Engineer: How does a binder cover exposed aromatic rings while satisfying the acidic side chains around them? That is the problem at this site on an Agenet domain-containing protein from Mesangiospermae.

The target sequence is: MVFRRGDQVEVSSKEDGFAGSYFPATVVSELTKEEYIVQYMTLLKEDKSGPLREIVAPDEIRPVPPEIPATGFNLRDRVDAFANDGWWVGKITGKIGAKYFVRFQSTGDEGAYSLSDLRVHQEYVNGKWVPS

The starting nanobody is: QVQLVESGGGLVRPGGSLRLSCAASGSTSSIFSMGWYRQAPGKQRELVARIGRNGTPSYADSVKGRFTISRDNAKNAVYLQMNSLKPEDTAVYYCNALTLSGYKASYWGQGTQVTVSS

Backbone model:
Amino acid sequence: MVFRRGDQVEVSSKEDGFAGSYFPATVVSELTKEEYIVQYMTLLKEDKSGPLREIVAPDEIRPVPPEIPATGFNLRDRVDAFANDGWWVGKITGKIGAKYFVRFQSTGDEGAYSLSDLRVHQEYVNGKWVPS
Amino acid sequence: QVQLVESGGGLVRPGGSLRLSCAASGSTSSIFSMGWYRQAPGKQRELVARIGRNGTPSYADSVKGRFTISRDNAKNAVYLQMNSLKPEDTAVYYCNALTLSGYKASYWGQGTQVTVSS
Repeated sequence: MVFRRGDQVEVSSKEDGFAGSYFPATVVSELTKEEYIVQYMTLLKEDKSGPLREIVAPDEIRPVPPEIPATGFNLRDRVDAFANDGWWVGKITGKIGAKYFVRFQSTGDEGAYSLSDLRVHQEYVNGKWVPS
Repeated sequence: QVQLVESGGGLVRPGGSLRLSCAASGSTSSIFSMGWYRQAPGKQRELVARIGRNGTPSYADSVKGRFTISRDNAKNAVYLQMNSLKPEDTAVYYCNALTLSGYKASYWGQGTQVTVSS
């Protein structure tokens, strides 16, 4: 897997509670040890002076998933919901009006999301996108 | 930085109850999720219960119906009411908090021992 300066990517975390979360970022540079410096699109520095930058390992970075158009979701569909500055995998647990209820895999909480805050969940395995 | 302090552990007989408390201090406005994990001797640490900002709880299957997590946002505290305790609930219980301010981070308390024995 090779990324270049300016590539749009998503960054994961190995911290407990962050499994299945991905945060949008841009590659700033490639380091010589297969690591990348990324700049987050949503996360800020602790003092909020500007966007957060991190050095990330090869297993913490992936391309942005291809867009898969969706006009709606069904009960138990796996989705990503945009919440807490990133994409978090969960399952559809219901719908009331235009809002979908999503129970998150990593945190177990449930929230209500419009279609525009949801996307089809995809897994990135061995350099390829696969349906979940 | 977030600091977490647990209390309420102890020795109890099977079928008994305990209430664990965890108070957060420091940069608490950045916390979006709090929870309890436990680790028994020789086992990996496992999630017990978790609660987000909206107050919807989640539980491990092994504790559903017996344990209740709750959160007091004004006090930045989370509680675990443990009823119908079994010997297999014996473990060190750890409070956990997840934050996003400055970086993705997971903070842990020191742990409190819960022992269920006749």

Analyst: All structures and binding effects discussed here are computed, not measured. Numbering runs sequentially along each chain, without an antibody scheme. Each trial is compared with its parent, the best design up to that point.

Engineer: What does L100I+S101P do in CDR3?

Analyst: Predicted binding is reduced. The parent's Leu100 rests against target Phe18, Phe23, Leu43 and Asn84, while Ser101 grazes target Glu46. The variant has no reliable pose. Isoleucine's branching may fit poorly, or proline may distort the loop.

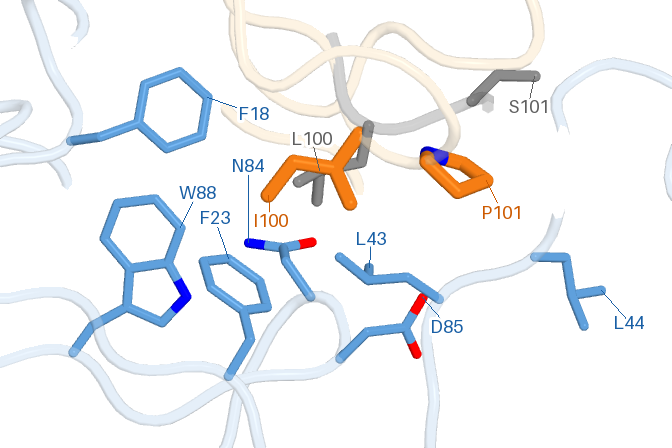
L100I+S101P near target Phe18, Phe23, Leu43 and Asn84, with old side chains gray, new ones orange and target residues blue. In every panel, a dashed line is a polar contact in that particular model; the description keeps to bonds found in a majority of the models.

Engineer: And R53L+S106K, in CDR2 and CDR3?

Analyst: Predicted affinity falls. Binder Arg53 only brushes target Asn84, as Ser106 does target Glu15 and Asp16. Lysine beside those acids looks attractive, but the variant cannot be placed with confidence, and such marginal contacts do not explain the loss.

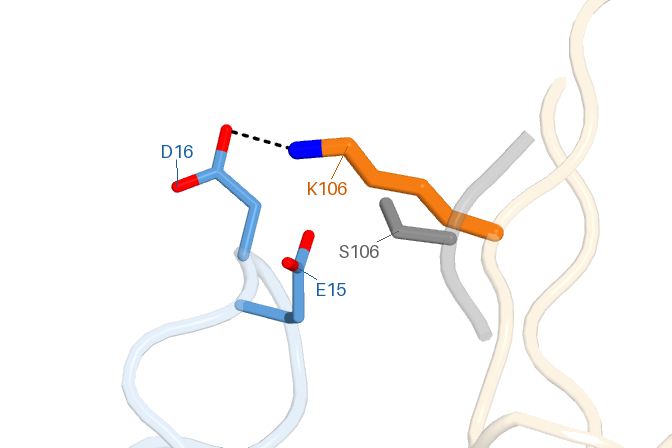
S106K beside target Glu15 and Asp16.

Engineer: How does S33R fare in CDR1?

Analyst: Computed binding goes down. Binder Ser33 lies just within reach of target Thr107. Arginine's contacts are uncertain, but it may be too long for this space.

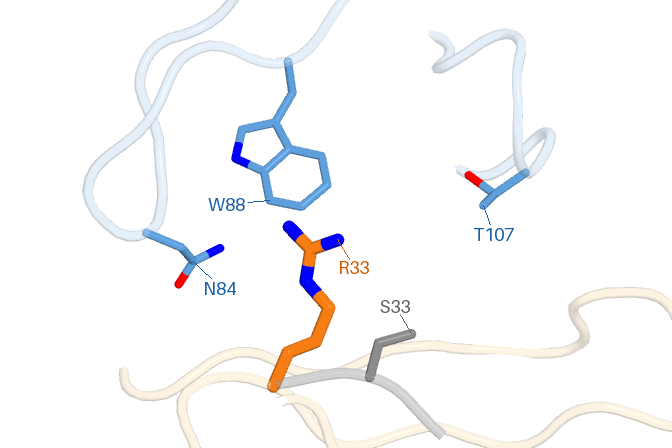
S33R with target Asn84, Trp88 and Thr107.

Engineer: What about G102W+Y103N+K104V+S106R, all in CDR3?

Analyst: Predicted affinity falls sharply. Binder Lys104 hydrogen-bonds to target Tyr40 and the Ser12 backbone, and lies against Ser13, Phe18, Phe23 and Leu43. The other replaced residues hardly meet the target. Valine lacks lysine's reach and polar tip, a plausible cause, though the replacements are not separated and no dependable pose emerges.

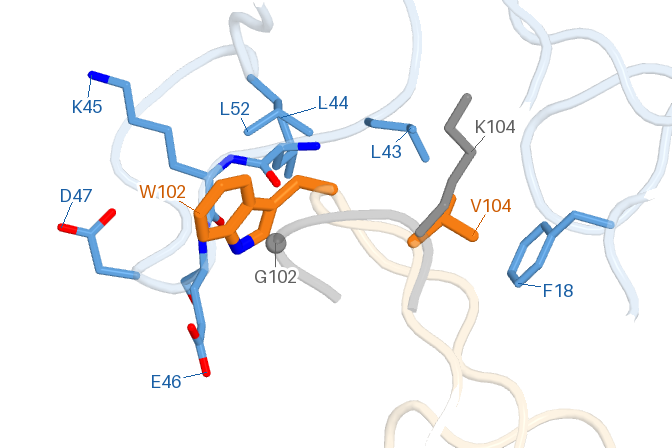
G102W+K104V overlaid on the parent's pose, near target Phe18, Leu43, Leu44 and Glu46.

Engineer: What happens with T56W+K104M?

Analyst: Predicted binding is reduced. In the parent, CDR2's Thr56 leans on target Glu110; the variant's placement is unclear. Methionine keeps much of Lys104's length but cannot donate its hydrogen bonds. That may matter, as may tryptophan's bulk.

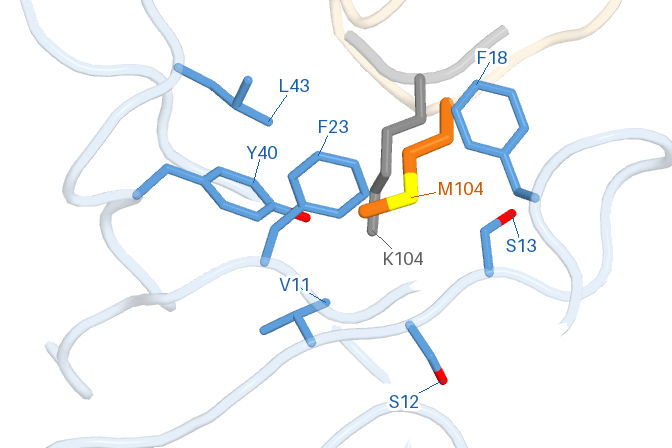
K104M among target Ser12, Phe18, Phe23 and Tyr40.

Engineer: And L98F+G102E in CDR3?

Analyst: Computed binding goes down steeply. Binder Leu98 fits against target Gly17 and Phe18, and Gly102 skirts the target loop carrying Glu46. No trustworthy pose remains. Phenylalanine might crowd its spot, or the new glutamate might repel Glu46.

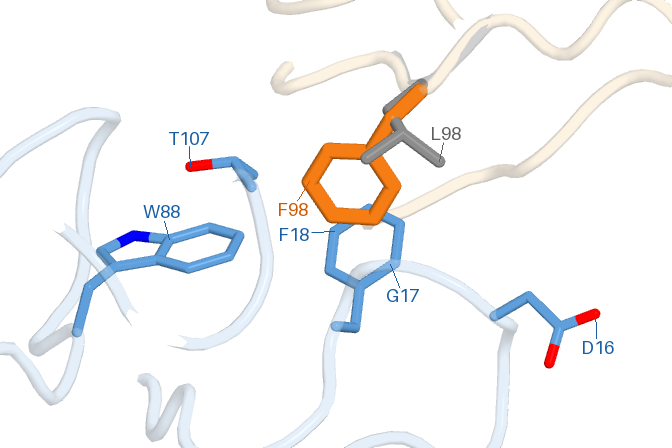
L98F overlaid on the parent's pose, by target Gly17, Phe18 and Trp88.

Engineer: What does K104R do?

Analyst: Predicted binding is improved, and this becomes the parent. Arg104 keeps lysine's packing and the hydrogen bond to target Tyr40, and now also lies against that residue. It bonds to the target's Val11 backbone and forms a salt bridge with target Glu54. Its flat, charged guanidinium group probably suits an aromatic pocket with an acid within reach. The gain comes although binder Thr56, Ser58 and Trp108 lose their packing with target Glu110, Gly108 and Asp16, respectively.

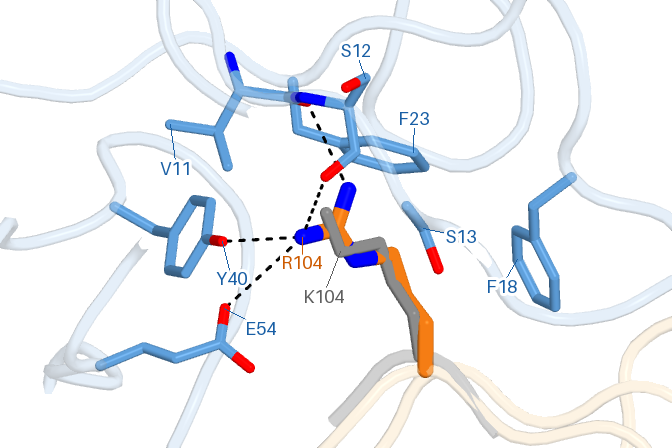
K104R among target Val11, Phe18, Phe23, Tyr40 and Glu54.

Engineer: How about S58R in CDR2?

Analyst: Predicted affinity falls a long way. Binder Ser58 sits against target Asp109, which might seem to invite arginine, yet the variant finds no convincing pose. Crowding or repulsion from nearby target Arg103 could outweigh any attraction.

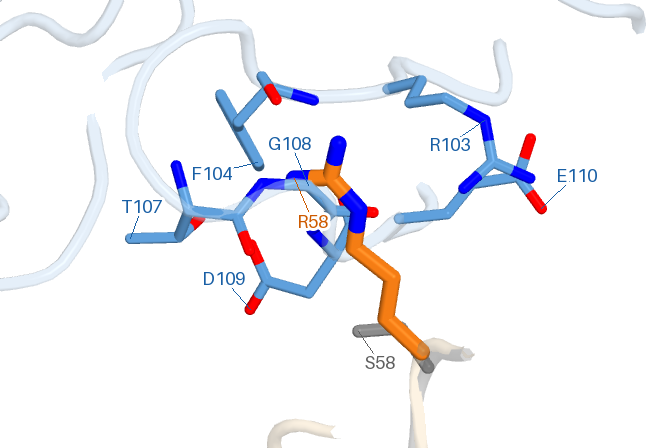
S58R overlaid on the parent's pose, near target Arg103, Gly108 and Asp109.

Engineer: And G102I in CDR3?

Analyst: Computed binding goes down. Binder Gly102 makes a backbone-to-backbone hydrogen bond with target Leu44. Isoleucine instead contacts target Glu46, and binder Leu100 comes away from target Phe18. Glycine may permit a loop shape that a branched residue resists.

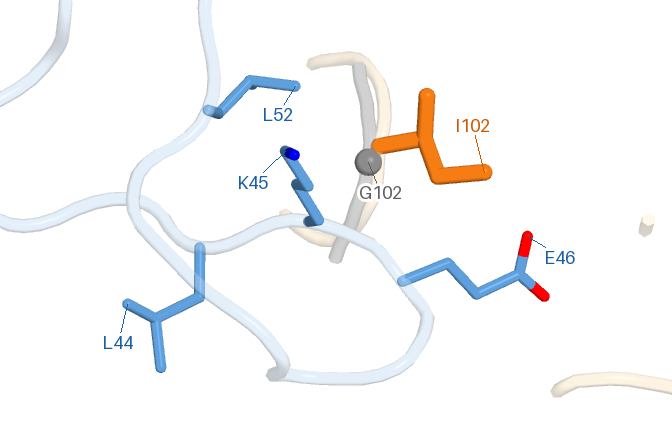
G102I beside target Leu44, Lys45, Glu46 and Leu52.

Engineer: What comes of S27N+S58G+R104P+S106I, across all the CDRs?

Analyst: Predicted binding is greatly reduced, with no credible pose. Proline cannot reproduce Arg104's hydrogen bonds or salt bridge, making it the leading suspect. However, binder Ser106 engages target Glu15 and Asp16, and Ser58 meets target Asp109, so those replacements may contribute. Binder Ser27 only skims target Glu46.

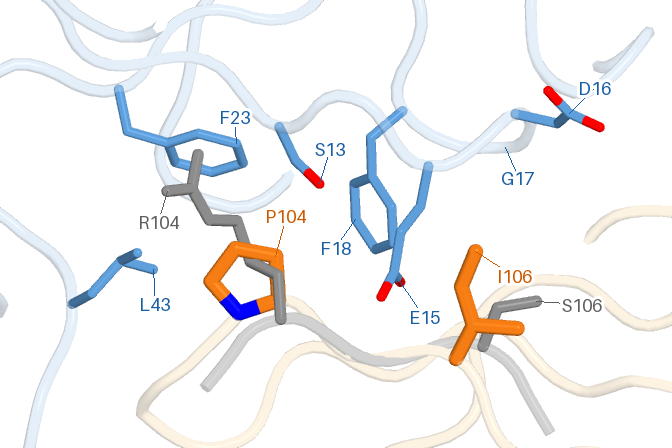
R104P+S106I with target Glu15, Asp16, Phe18 and Phe23.

Engineer: What about S29D+T99S, in CDR1 and CDR3?

Analyst: Predicted affinity rises, and both replacements carry forward. Binder position 29 has no persistent target contact before or after, and position 99 stays at the fringe of target Phe18. Binder Gly102 even loses its bond to target Leu44. The contacts do not explain this gain.

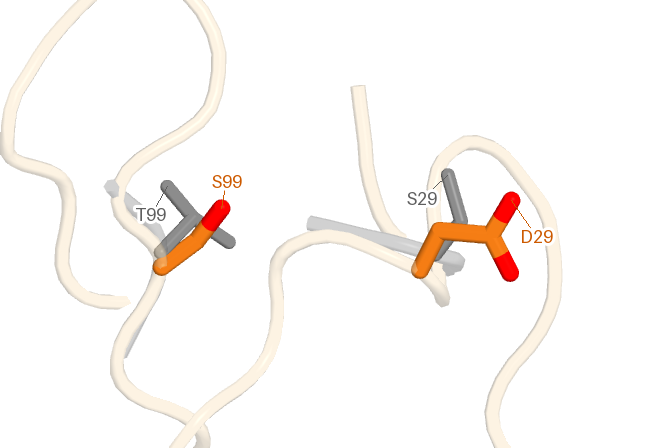
S29D+T99S, with no target residue close enough to draw.

Engineer: And S33G+L98A, in the same loops?

Analyst: Computed binding goes down markedly. Ala98 still meets target Gly17 and Phe18, and position 33 trades a faint contact with target Asp109 for one with Thr107, but the binder shifts. Its Phe32 leaves target Asn84, Arg50 leaves target Asp109, and Ser58 loses a bond to the target's Gly108 backbone. New contacts, including binder Tyr37 against target Asp16, apparently do not compensate. The larger original side chains may help seat the nanobody.

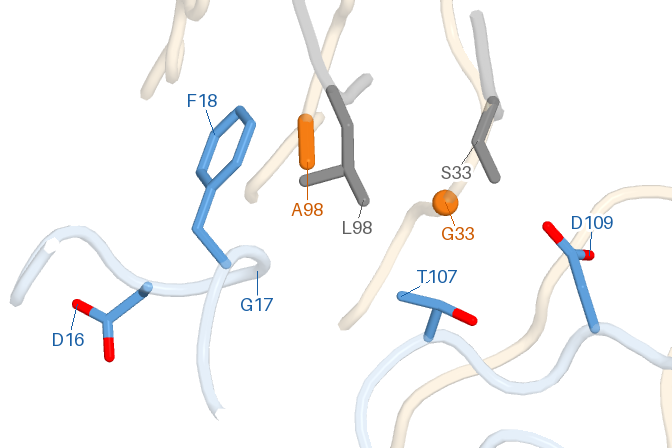
S33G+L98A near target Gly17, Phe18, Thr107 and Asp109.

Engineer: How does R50H+L100Y fare, in CDR2 and CDR3?

Analyst: Predicted affinity falls heavily. Binder Arg50 lies along target Thr107 and Asp109, while Leu100 occupies the hydrophobic patch at target Phe18, Phe23 and Leu43. The new contacts are unresolved. Histidine is shorter than arginine and mostly neutral, and tyrosine may overfill leucine's space; either could be responsible.

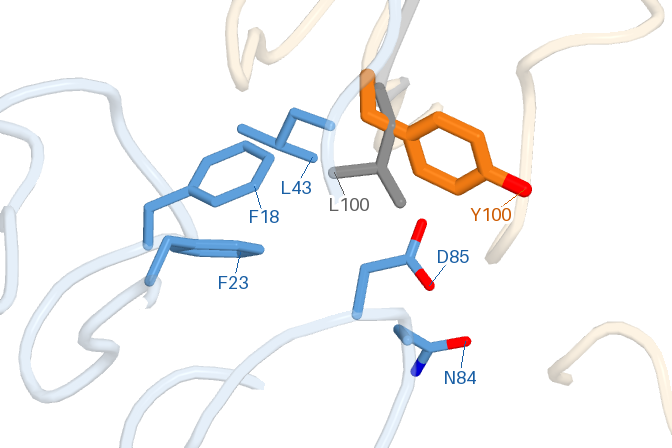
L100Y overlaid on the parent's pose, among target Phe18, Phe23, Leu43 and Asn84.

Engineer: What does N54Q+T56I+Y103R+A105S do in those loops?

Analyst: Predicted binding is greatly improved, and the whole set enters the parent. In CDR2, where Asn54 has no lasting contact, Gln54 reaches target Gly111 and hydrogen-bonds to the Ala112 backbone. Thr56 only grazes target Glu110, whereas Ile56 nestles against Phe101, Glu110 and Gly111. In CDR3, position 103 remains marginal to target Glu54, and 105 to target Glu15 and Phe18.

Elsewhere, target Asp109 gains a hydrogen bond from binder Ser33 and a salt bridge with Arg50, while binder Ser58 leaves it and bonds to target Arg103. Binder Leu100 loses contact with target Phe18, and Arg104 a bond to the target's Ser12 backbone. Better CDR2 coverage of the target strand seems the likeliest explanation, but no replacement can take sole credit.

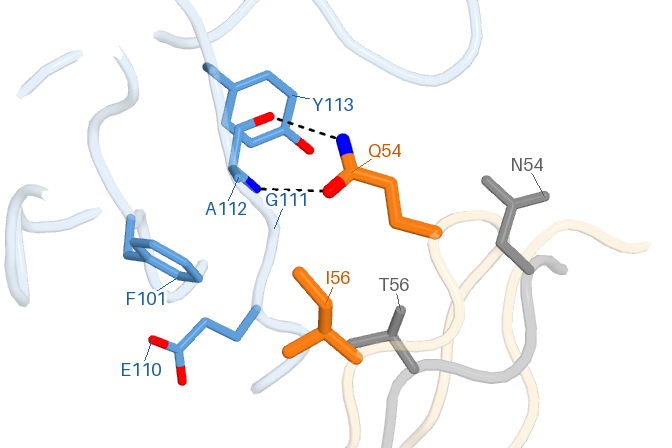
N54Q+T56I against target Phe101, Glu110, Gly111 and Ala112.

Engineer: And I56S in CDR2?

Analyst: Computed binding goes down. Serine gives up isoleucine's packing and merely brushes target Asp109 and Glu110. Binder Ser33 and Arg50 lose their bonds to Asp109, although Ser58 gains contacts with target Thr107 and Gly108, and Gln1 with target Glu46. This single replacement suggests that nonpolar bulk at 56 also steadies the neighboring polar network.

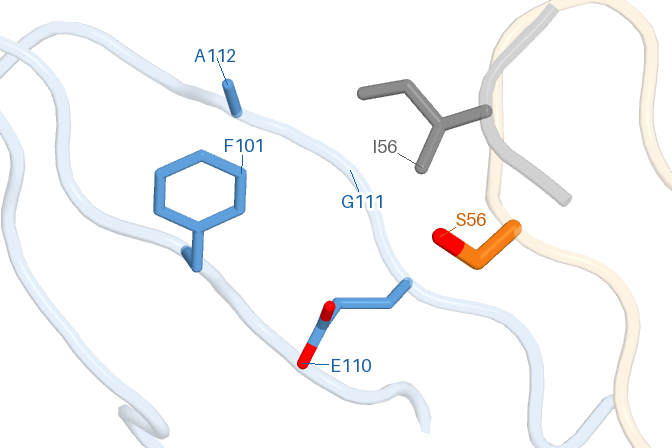
I56S beside target Phe101, Glu110 and Gly111.

Engineer: What happens with D29Y in CDR1?

Analyst: Predicted binding is essentially unchanged, so the parent stays. In this parent, Asp29 forms a salt bridge with target Lys48. Tyrosine instead rests on that lysine and hydrogen-bonds to the target's Glu46 backbone, while binder Arg50 gains a bond to the target's Thr107 backbone. The exchange appears roughly even.

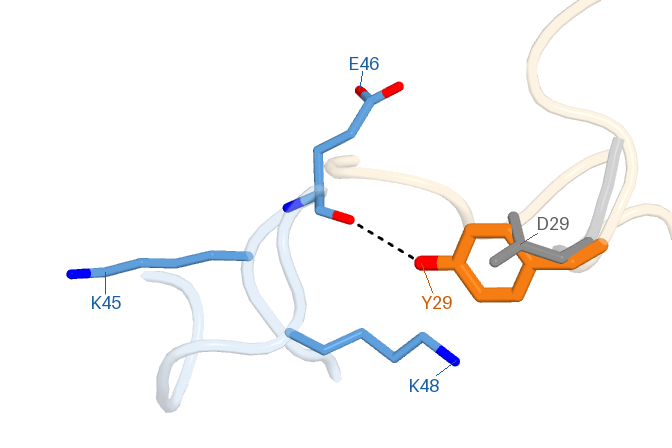
D29Y near target Lys45, Glu46 and Lys48.

Engineer: Which design is best overall?

Analyst: The one carrying S29D+N54Q+T56I+T99S+Y103R+K104R+A105S, whose predicted binding is greatly improved over the start, with a confidently modelled interface.

Its sequence is: QVQLVESGGGLVRPGGSLRLSCAASGSTDSIFSMGWYRQAPGKQRELVARIGRQGIPSYADSVKGRFTISRDNAKNAVYLQMNSLKPEDTAVYYCNALSLSGRRSSYWGQGTQVTVSS

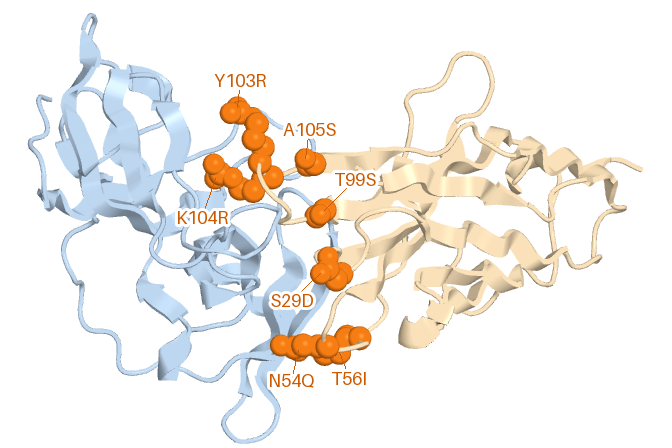
The whole final complex, with the target pale blue, the binder pale orange and side chains that differ from the start as orange spheres.

Engineer: So what does this target want from a binder?

Analyst: The predictions favor arginine at binder position 104, lying among target Phe18, Phe23 and Tyr40 and pairing with Glu54. Around it, binder Phe32, Leu98 and Leu100 cover the aromatic surface. Every variant replacing either leucine has lower predicted affinity, though always alongside another replacement.

Along the target stretch from Thr107 to Ala112, they favor a hydrophobic side chain such as isoleucine at binder position 56. The best design surrounds it with polar partners: Gln54 and Ser58 bond to the target backbone, while Ser33 and Arg50 engage target Asp109. Binder position 29 is more tolerant, accepting aspartate or tyrosine.

They argue against arginine at 33 or 58, serine at 56, larger residues in place of Gly102 and, less directly, uncharged residues at 104. A nearby acid alone seems insufficient reason to add positive charge: the side chain also has to fit the space.